Editing an antibody Fv against a DUF982 protein

Our target was a DUF982 domain-containing protein from Mesorhizobium, with this sequence: MTAFMPVTLRFCDNKTMLVGSVADAAMALRHQWPDKTAPGYLEAARLVRLAVEGTCCPRPAFEAFREAARQQGILVAKPRSRAHEWLDAAASP

Our starting binder was this antibody Fv: VH: QVQLVQSGAEVKKPGASVKVSCKAFGYTFTSYYIHWVRQAPGQGLEWVGWIDPKDGNTKYAQKFQGRVTMTRDTSISTAYMELSRLRSDDTAVYYCARVNYSESFKPMDVWGQGTMVTVSS VL: DIQMTQSPSSVSASVGDRVTIACRASQDIVFFLNWYQQRPGKAPQLLIYAADKLQSGVPSRFSGSGSGTDFTLTINSLQPEDFATYYCQQDGIEPPTFGGGTKLEIK

The predicted pose of the binder on its target:
Amino acid sequence: MTAFMPVTLRFCDNKTMLVGSVADAAMALRHQWPDKTAPGYLEAARLVRLAVEGTCCPRPAFEAFREAARQQGILVAKPRSRAHEWLDAAASP
Amino acid sequence: QVQLVQSGAEVKKPGASVKVSCKAFGYTFTSYYIHWVRQAPGQGLEWVGWIDPKDGNTKYAQKFQGRVTMTRDTSISTAYMELSRLRSDDTAVYYCARVNYSESFKPMDVWGQGTMVTVSS
Amino acid sequence: DIQMTQSPSSVSASVGDRVTIACRASQDIVFFLNWYQQRPGKAPQLLIYAADKLQSGVPSRFSGSGSGTDFTLTINSLQPEDFATYYCQQDGIEPPTFGGGTKLEIK
């Protein structure tokens, strides 16, 4: 099982999901997306199916899925902890 | 062993309401959406809506919006569909079916036996 | 809403025949296409999901194919218990929608 840097999605019904694998992506595809007719969504669905079935390439599938989520505005920035905020502040130019 | 058992047949007059139950056995009730599908005598299948038993969220087909209410009682693993302001063209068999969105692409894999609702004056 | 068009609406066939049923979606649904069998007086039963995946317990004489907008259910070597009505259904885009059905009758 290939794991990726997780992303958080917020769907049109305000449900959220943490997606870090092609198995997670497969489940997310059936949630409430803004537009399931969009070319990016359809391509992501095809690639994710192939990856889950072991026929091809988990990374291109996950990248296509993430891009589809980004294009539809459902990709949510990870909530920050106080420690995380501190680290970001320390790293600023 | 996995099954959905629905309430018995109903005869109603126009303008009344009907509430159909769908009790789940042999699986974790909150892990599956419950879809409702109806079939008028001699006709095809028509989607009515779904409920997510975990949080009670619902979605209804446009033609039923404002007349249908789907609820559930997780303590008894039971989903309900209530249809109000009944008309004769609501006469149909009403099915519940489960869908698991947590795993694979499987659709309605288990159906209830159906509940006949007859609307006549 | 996605319109699902099935053809033919009915077909007569004999035991042992090969039968093909078509289903067309009004727009691209990739592979989110399912097939159900309904015997008279019974609830529908899942046969095929995701265009070509056989549901557990379904005989291998059933197969599905297609992607995009054009899909096919094939029954090889028809058996007496296969005389029923068959429905395609898409669940790629809400609301899920069904085809009009194909009634398979004994010749």

The site was largely helical, taking in Ala26, Met27, Arg30 and a stretch from Tyr41 to Glu53, along with Lys15 on a strand and Asp13, Gln32, Lys36 and Thr37 in loops. I'll prefix binder residues with H: or L: for the heavy or light chain, numbered sequentially along each, and leave target residues bare. All structures and binding outcomes were computational estimates, and none was measured.

In the first step, H:Tyr33Phe and L:Ile93Val gave a predicted interaction that lost strength against the running best, our starting design. In CDR-H1, H:Tyr33 had hydrogen-bonded to Lys15, and in CDR-L3, L:Ile93 had rested against Lys36 and Thr37. Losing either the hydroxyl or the methyl group could have mattered, but the variant could not be placed reliably on the target.

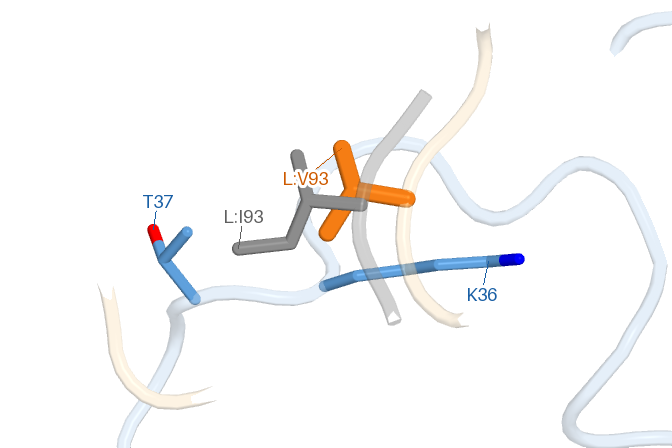
L:Ile93Val beside Lys36 and Thr37, with the old side chain in gray, the new one in orange and target residues in blue. Throughout, dashed lines are the polar contacts of just the one model drawn; a bond that most other predictions lack is treated as absent in the text.

Next, H:Lys54Glu showed reduced binding in the prediction. This CDR-H2 lysine had made no steady target contact, and the variant's position was uncertain, so the contacts did not explain the cost of reversing the charge.

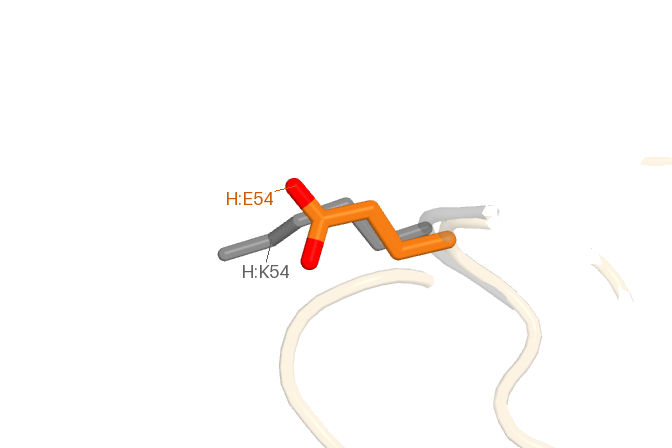
H:Lys54Glu, with no target residue close enough to be drawn.

The binder with H:Asp55Arg and L:Phe32Met was expected to bind less avidly than the running best. H:Asp55 in CDR-H2 had formed a salt bridge with Lys15, and L:Phe32 in CDR-L1 had covered Ala45. No dependable complex emerged, though arginine might have repelled Lys15, and flexible methionine might have packed less well than the ring.

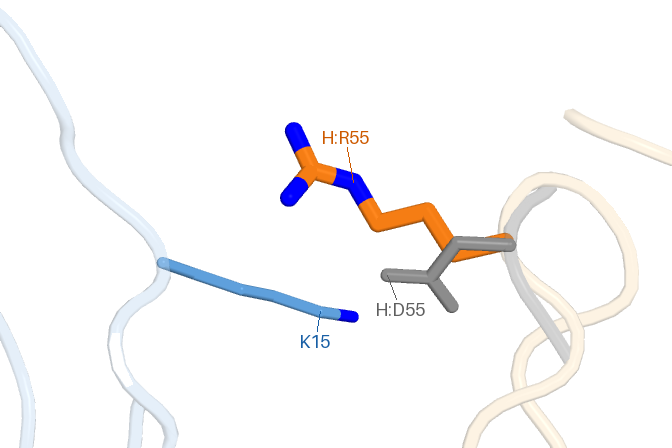
H:Asp55Arg near Lys15, with the variant laid onto the earlier design's pose.

With H:Tyr101Lys, the modelled interaction lost strength. The CDR-H3 tyrosine had lain against Arg30. Trading that ring for a positive charge beside an arginine was plausibly unfavorable, although where the lysine would sit remained unclear.

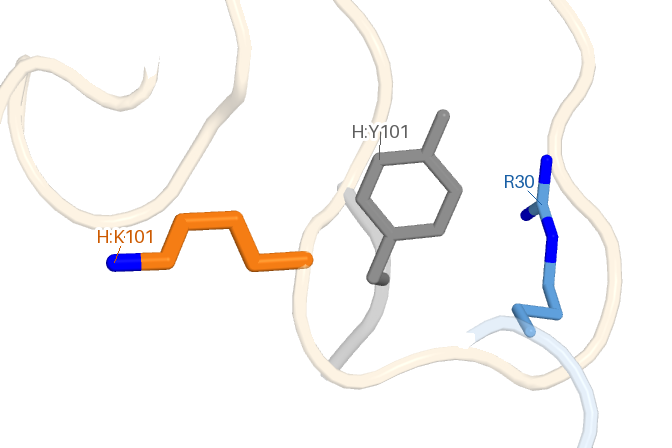
H:Tyr101Lys near Arg30, with the variant laid onto the earlier design's pose.

The H:Glu103Asp variant showed reduced computed binding. This edit kept the charge and shortened a CDR-H3 side chain that had only grazed Met27. Without a trustworthy complex, the cause stayed open.

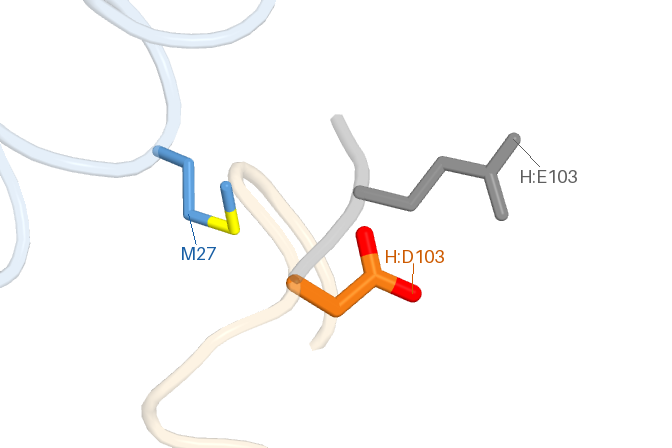
H:Glu103Asp beside Met27.

With H:Asp52Gly and L:Phe31Ile, the binder was predicted to bind less avidly. Glycine removed the CDR-H2 carboxylate that had paired with Lys15, while isoleucine replaced a CDR-L1 ring lying against Ala45 and Arg49. The new arrangement was uncertain, and this step could not separate the edits.

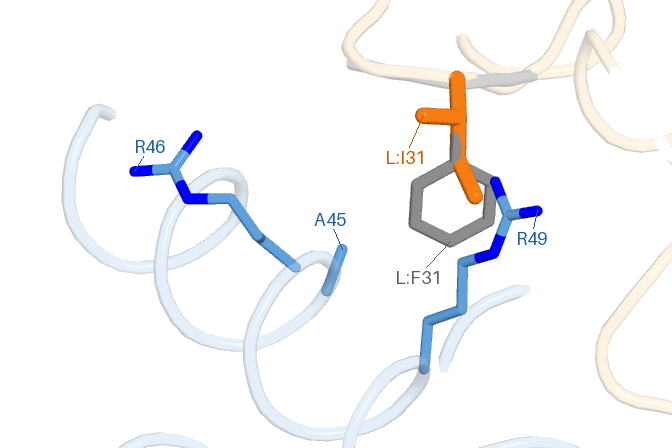
L:Phe31Ile near Ala45, Arg46 and Arg49, with the variant laid onto the earlier design's pose.

Then came L:Phe31Ile alone, and the predicted interaction lost strength against the running best, still the starting design. So this edit was costly by itself. It gave no reliable structure, but I'd infer that a flat ring covered Ala45 and the long Arg49 side chain better than a branched group did.

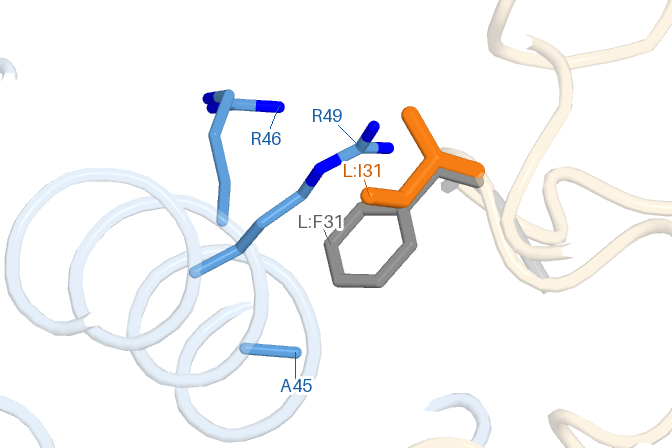
L:Phe31Ile alone, overlaid on the earlier design's pose beside Ala45, Arg46 and Arg49.

The variant with H:Phe105Leu and L:Pro96Tyr showed greatly improved predicted binding. In CDR-H3, H:Phe105 had touched Ala26 and Arg49, whereas leucine settled against Ala26 and Met27. H:Asn100 and H:Ser104 gained backbone hydrogen bonds to Arg30, while L:Lys53 lost its salt bridge with Glu53. Neither L:Pro96 nor its replacement steadily touched the target. The smaller leucine may have let CDR-H3 close around Arg30, or tyrosine may have reshaped CDR-L3 and its neighbors. Both edits were carried forward in the new running best.

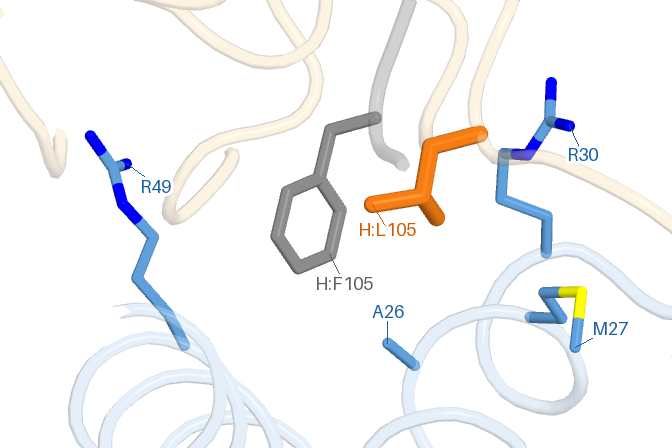
H:Phe105Leu among Ala26, Met27, Arg30 and Arg49.

On that background, the binder with L:Val30Ile and L:Gly92Ala was expected to bind far less avidly. L:Val30 in CDR-L1 had packed against Ala45, and L:Gly92 in CDR-L3 had made a backbone hydrogen bond to Lys36. Each edit added just one carbon, yet the binder could no longer be positioned with confidence, and either could have been responsible.

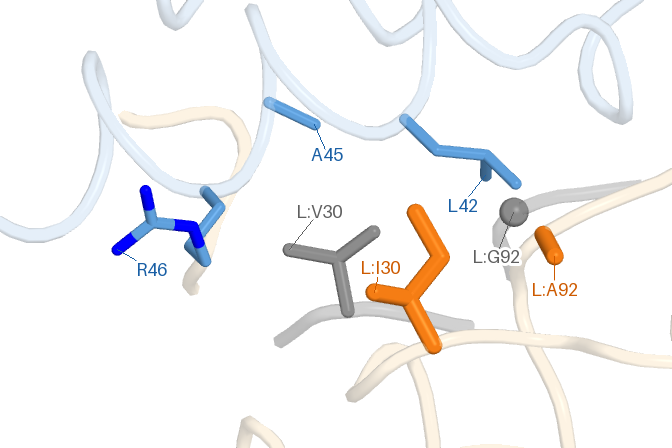
L:Val30Ile and L:Gly92Ala, with Leu42, Ala45 and Arg46 drawn.

With L:Val30Leu alone, the computed interaction lost a great deal of strength. No dependable complex showed what replaced the valine's contact with Ala45. Since leucine is also hydrophobic, size or shape seemed the likelier problem, suggesting little spare room against this helix.

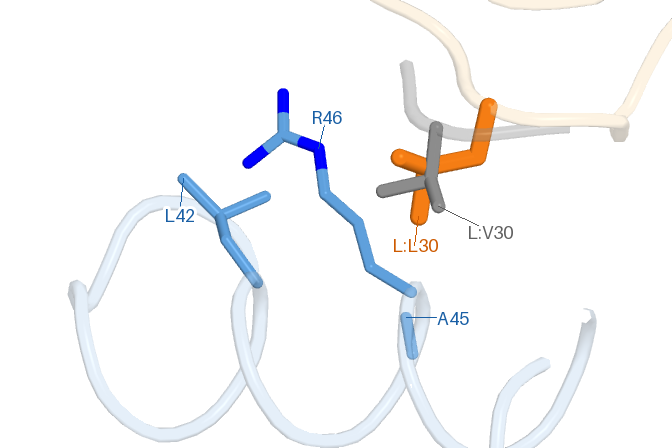
L:Val30Leu beside Leu42, Ala45 and Arg46.

The L:Phe31Asp variant showed sharply reduced binding in the prediction. The ring had rested on Arg49, so you might have imagined a new salt bridge, but no convincing arrangement appeared. Together with the isoleucine result, this suggested that the position needed aromatic surface, for which a complementary charge was no substitute.

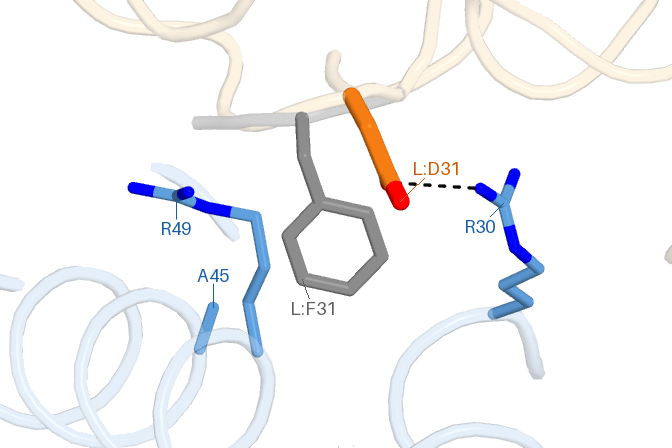
L:Phe31Asp near Arg30, Ala45 and Arg49.

The binder with H:Lys59Asn and L:Asp28Pro was predicted to bind far less avidly than the running best. H:Lys59 in CDR-H2 had hydrogen-bonded to Gln32, and L:Asp28 in CDR-L1 had leaned on Leu42. Asparagine may have been too short to reach, or proline may have distorted the loop; the structure was too uncertain to tell.

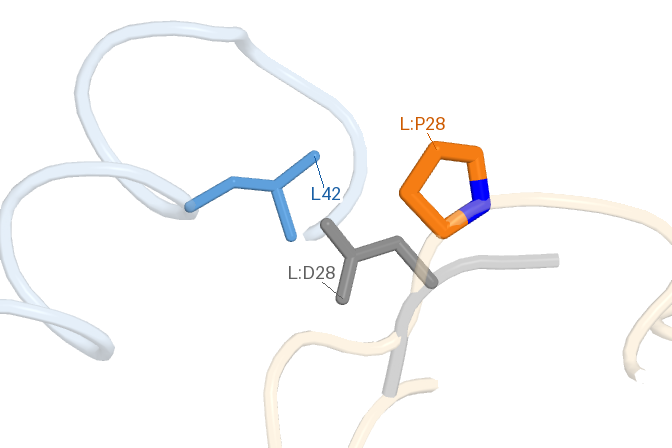
L:Asp28Pro beside Leu42.

With L:Val30Tyr and L:Asp91Tyr, the modelled interaction weakened greatly. The edits replaced the valine against Ala45 and a CDR-L3 aspartate that had formed a salt bridge with Arg30, and left the binder's placement unresolved. Crowding by L:Tyr30 would fit the other enlargements there, though neither tyrosine was tried alone.

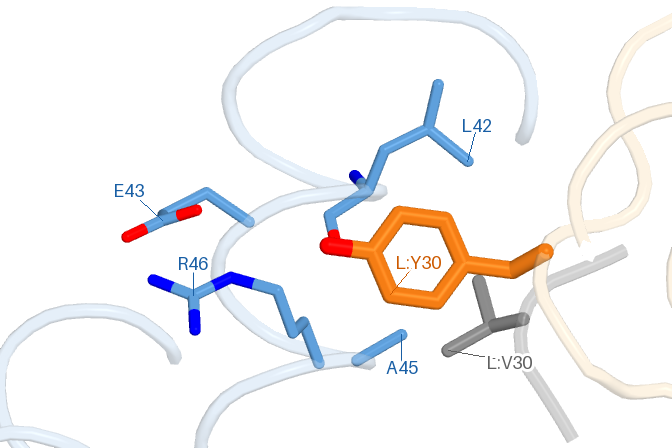
L:Val30Tyr among Leu42, Glu43, Ala45 and Arg46.

The variant with H:Ser102Leu and L:Ala51Pro showed reduced predicted binding. In CDR-H3, serine had brushed Met27 and His31, and leucine only brushed Met17 and Met27. In CDR-L2, proline pressed against Arg49, which alanine had scarcely reached. H:Tyr33 gained packing with His31 as H:Tyr101 lost it, and L:Asp91 gained packing with Arg30. However, H:Asn100 and H:Lys106 lost their backbone hydrogen bonds to Arg30, which may have outweighed the gains.

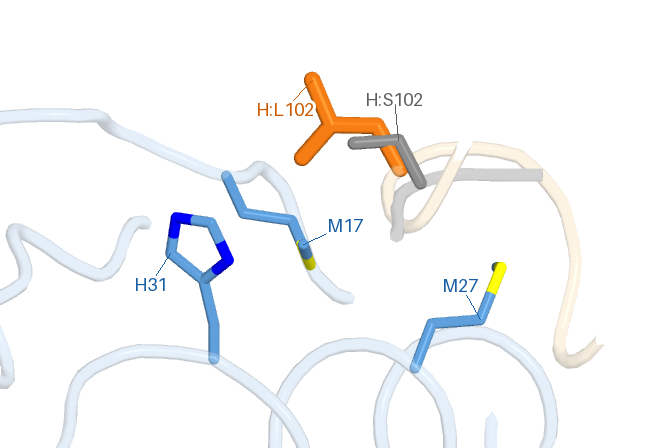
H:Ser102Leu near Met17, Met27 and His31.

With H:Ser104Ile and H:Leu105Tyr, the binder was expected to bind less avidly. Isoleucine exchanged the serine's backbone hydrogen bond to Arg30 for packing against Ala26, and tyrosine traded the leucine's contacts with Ala26 and Met27 for a hydrogen bond to Glu53. Contacts returned between H:Tyr33 and Lys15, L:Phe32 and Ala45, and L:Lys53 and Glu53. But H:Asp55 lost its salt bridge with Lys15, and H:Asn100 and H:Lys106 again lost their bonds to Arg30. The bulkier pair may have shifted CDR-H3 off that arginine.

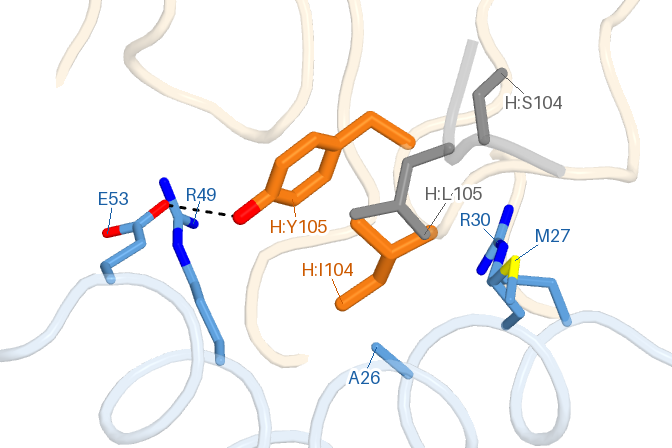
H:Leu105Tyr and H:Ser104Ile among Ala26, Met27, Arg30, Arg49 and Glu53.

With L:Gly92Leu, the predicted interaction gained strength over the running best. Leucine kept the backbone hydrogen bond to Lys36 and added packing against Lys36 and Tyr41, probably covering nonpolar surface that glycine had left open. Elsewhere, H:Tyr33 regained its hydrogen bond to Lys15, L:Phe31 its contact with Ala45, and L:Lys53 its salt bridge with Glu53, while H:Tyr101 came away from His31 and H:Leu105 from Ala26. In hindsight, simple crowding by L:Ala92 seemed an unlikely cause of that earlier setback. The leucine was carried forward.

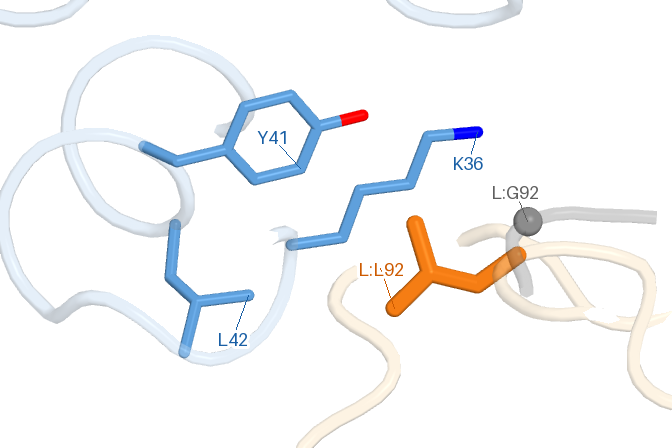
L:Gly92Leu beside Lys36, Tyr41 and Leu42.

The variant with H:Tyr32Ser and L:Asp91Trp showed improved computed binding. The CDR-H1 position had no steady target contact before or after. Tryptophan gave up the aspartate's salt bridge with Arg30 for a backbone hydrogen bond to the same residue. L:Leu92 gained a backbone hydrogen bond to Arg30 and packing against Leu42, and L:Phe32 met Ala45 as L:Val30 left it. H:Ser104 lost its bond to Arg30, and L:Asp52 no longer sat close to the like-charged Glu53. A closer CDR-L3 fit may have repaid the lost salt bridge, though neither edit could be credited alone. Both entered the running best.

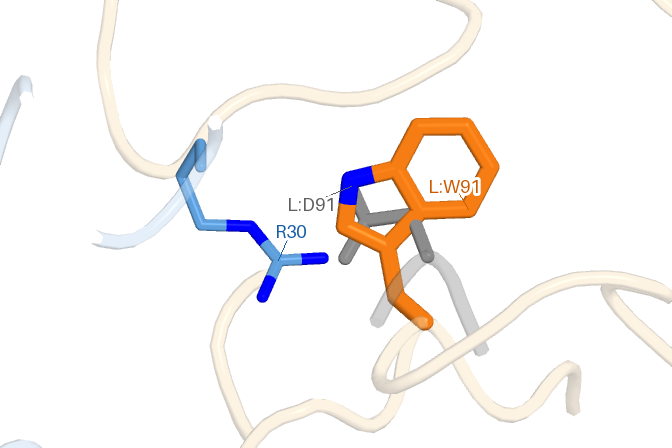
L:Asp91Trp beside Arg30.

The binder with H:Ser102Thr was expected to bind about as avidly as the running best. Serine and threonine both just skimmed Met27, so the added methyl apparently found little to do, and the edit was not kept.

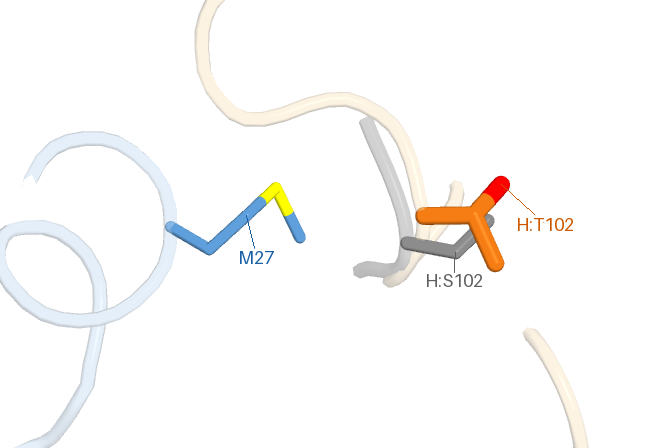
H:Ser102Thr beside Met27.

The best design overall thus carried H:Tyr32Ser, H:Phe105Leu, L:Asp91Trp, L:Gly92Leu and L:Pro96Tyr. It had a confidently modelled interface and far better predicted binding than the start, and this was its sequence: VH: QVQLVQSGAEVKKPGASVKVSCKAFGYTFTSSYIHWVRQAPGQGLEWVGWIDPKDGNTKYAQKFQGRVTMTRDTSISTAYMELSRLRSDDTAVYYCARVNYSESLKPMDVWGQGTMVTVSS VL: DIQMTQSPSSVSASVGDRVTIACRASQDIVFFLNWYQQRPGKAPQLLIYAADKLQSGVPSRFSGSGSGTDFTLTINSLQPEDFATYYCQQWLIEPYTFGGGTKLEIK

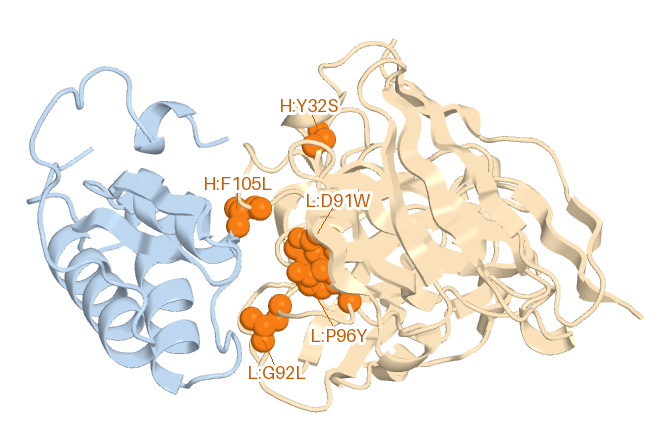
The whole final complex, with the target in pale blue, the binder in pale orange and side chains that differ from the start as orange spheres.

So what did this target want from a binder? Along the helix from Leu42 to Arg49, the predictions favored a compact valine at L:30 and aromatic rings at L:31 and, less certainly, L:32. They favored hydrophobic bulk in CDR-L3, with L:Leu92 against Lys36 and Leu42, L:Ile93 against Lys36 and Thr37, and backbone hydrogen bonds from L:Trp91 and L:Leu92 to Arg30. In CDR-H3, small H:Ser104 lay against Ala26 and Met27, and leucine at H:105 fared better than aromatics, though only in paired edits. Polar partners completed the interface: H:Asp52 for Lys15, L:Asp52 for Arg49, L:Lys53 for Glu53, and H:Lys59 and L:Glu94 for Gln32.

The predictions argued against enlarging L:Val30, removing the L:Phe31 ring, or putting positive charge beside Arg30 or, more tentatively, Lys15. They also disfavored variants that gained packing while giving up backbone hydrogen bonds to Arg30 without replacing them.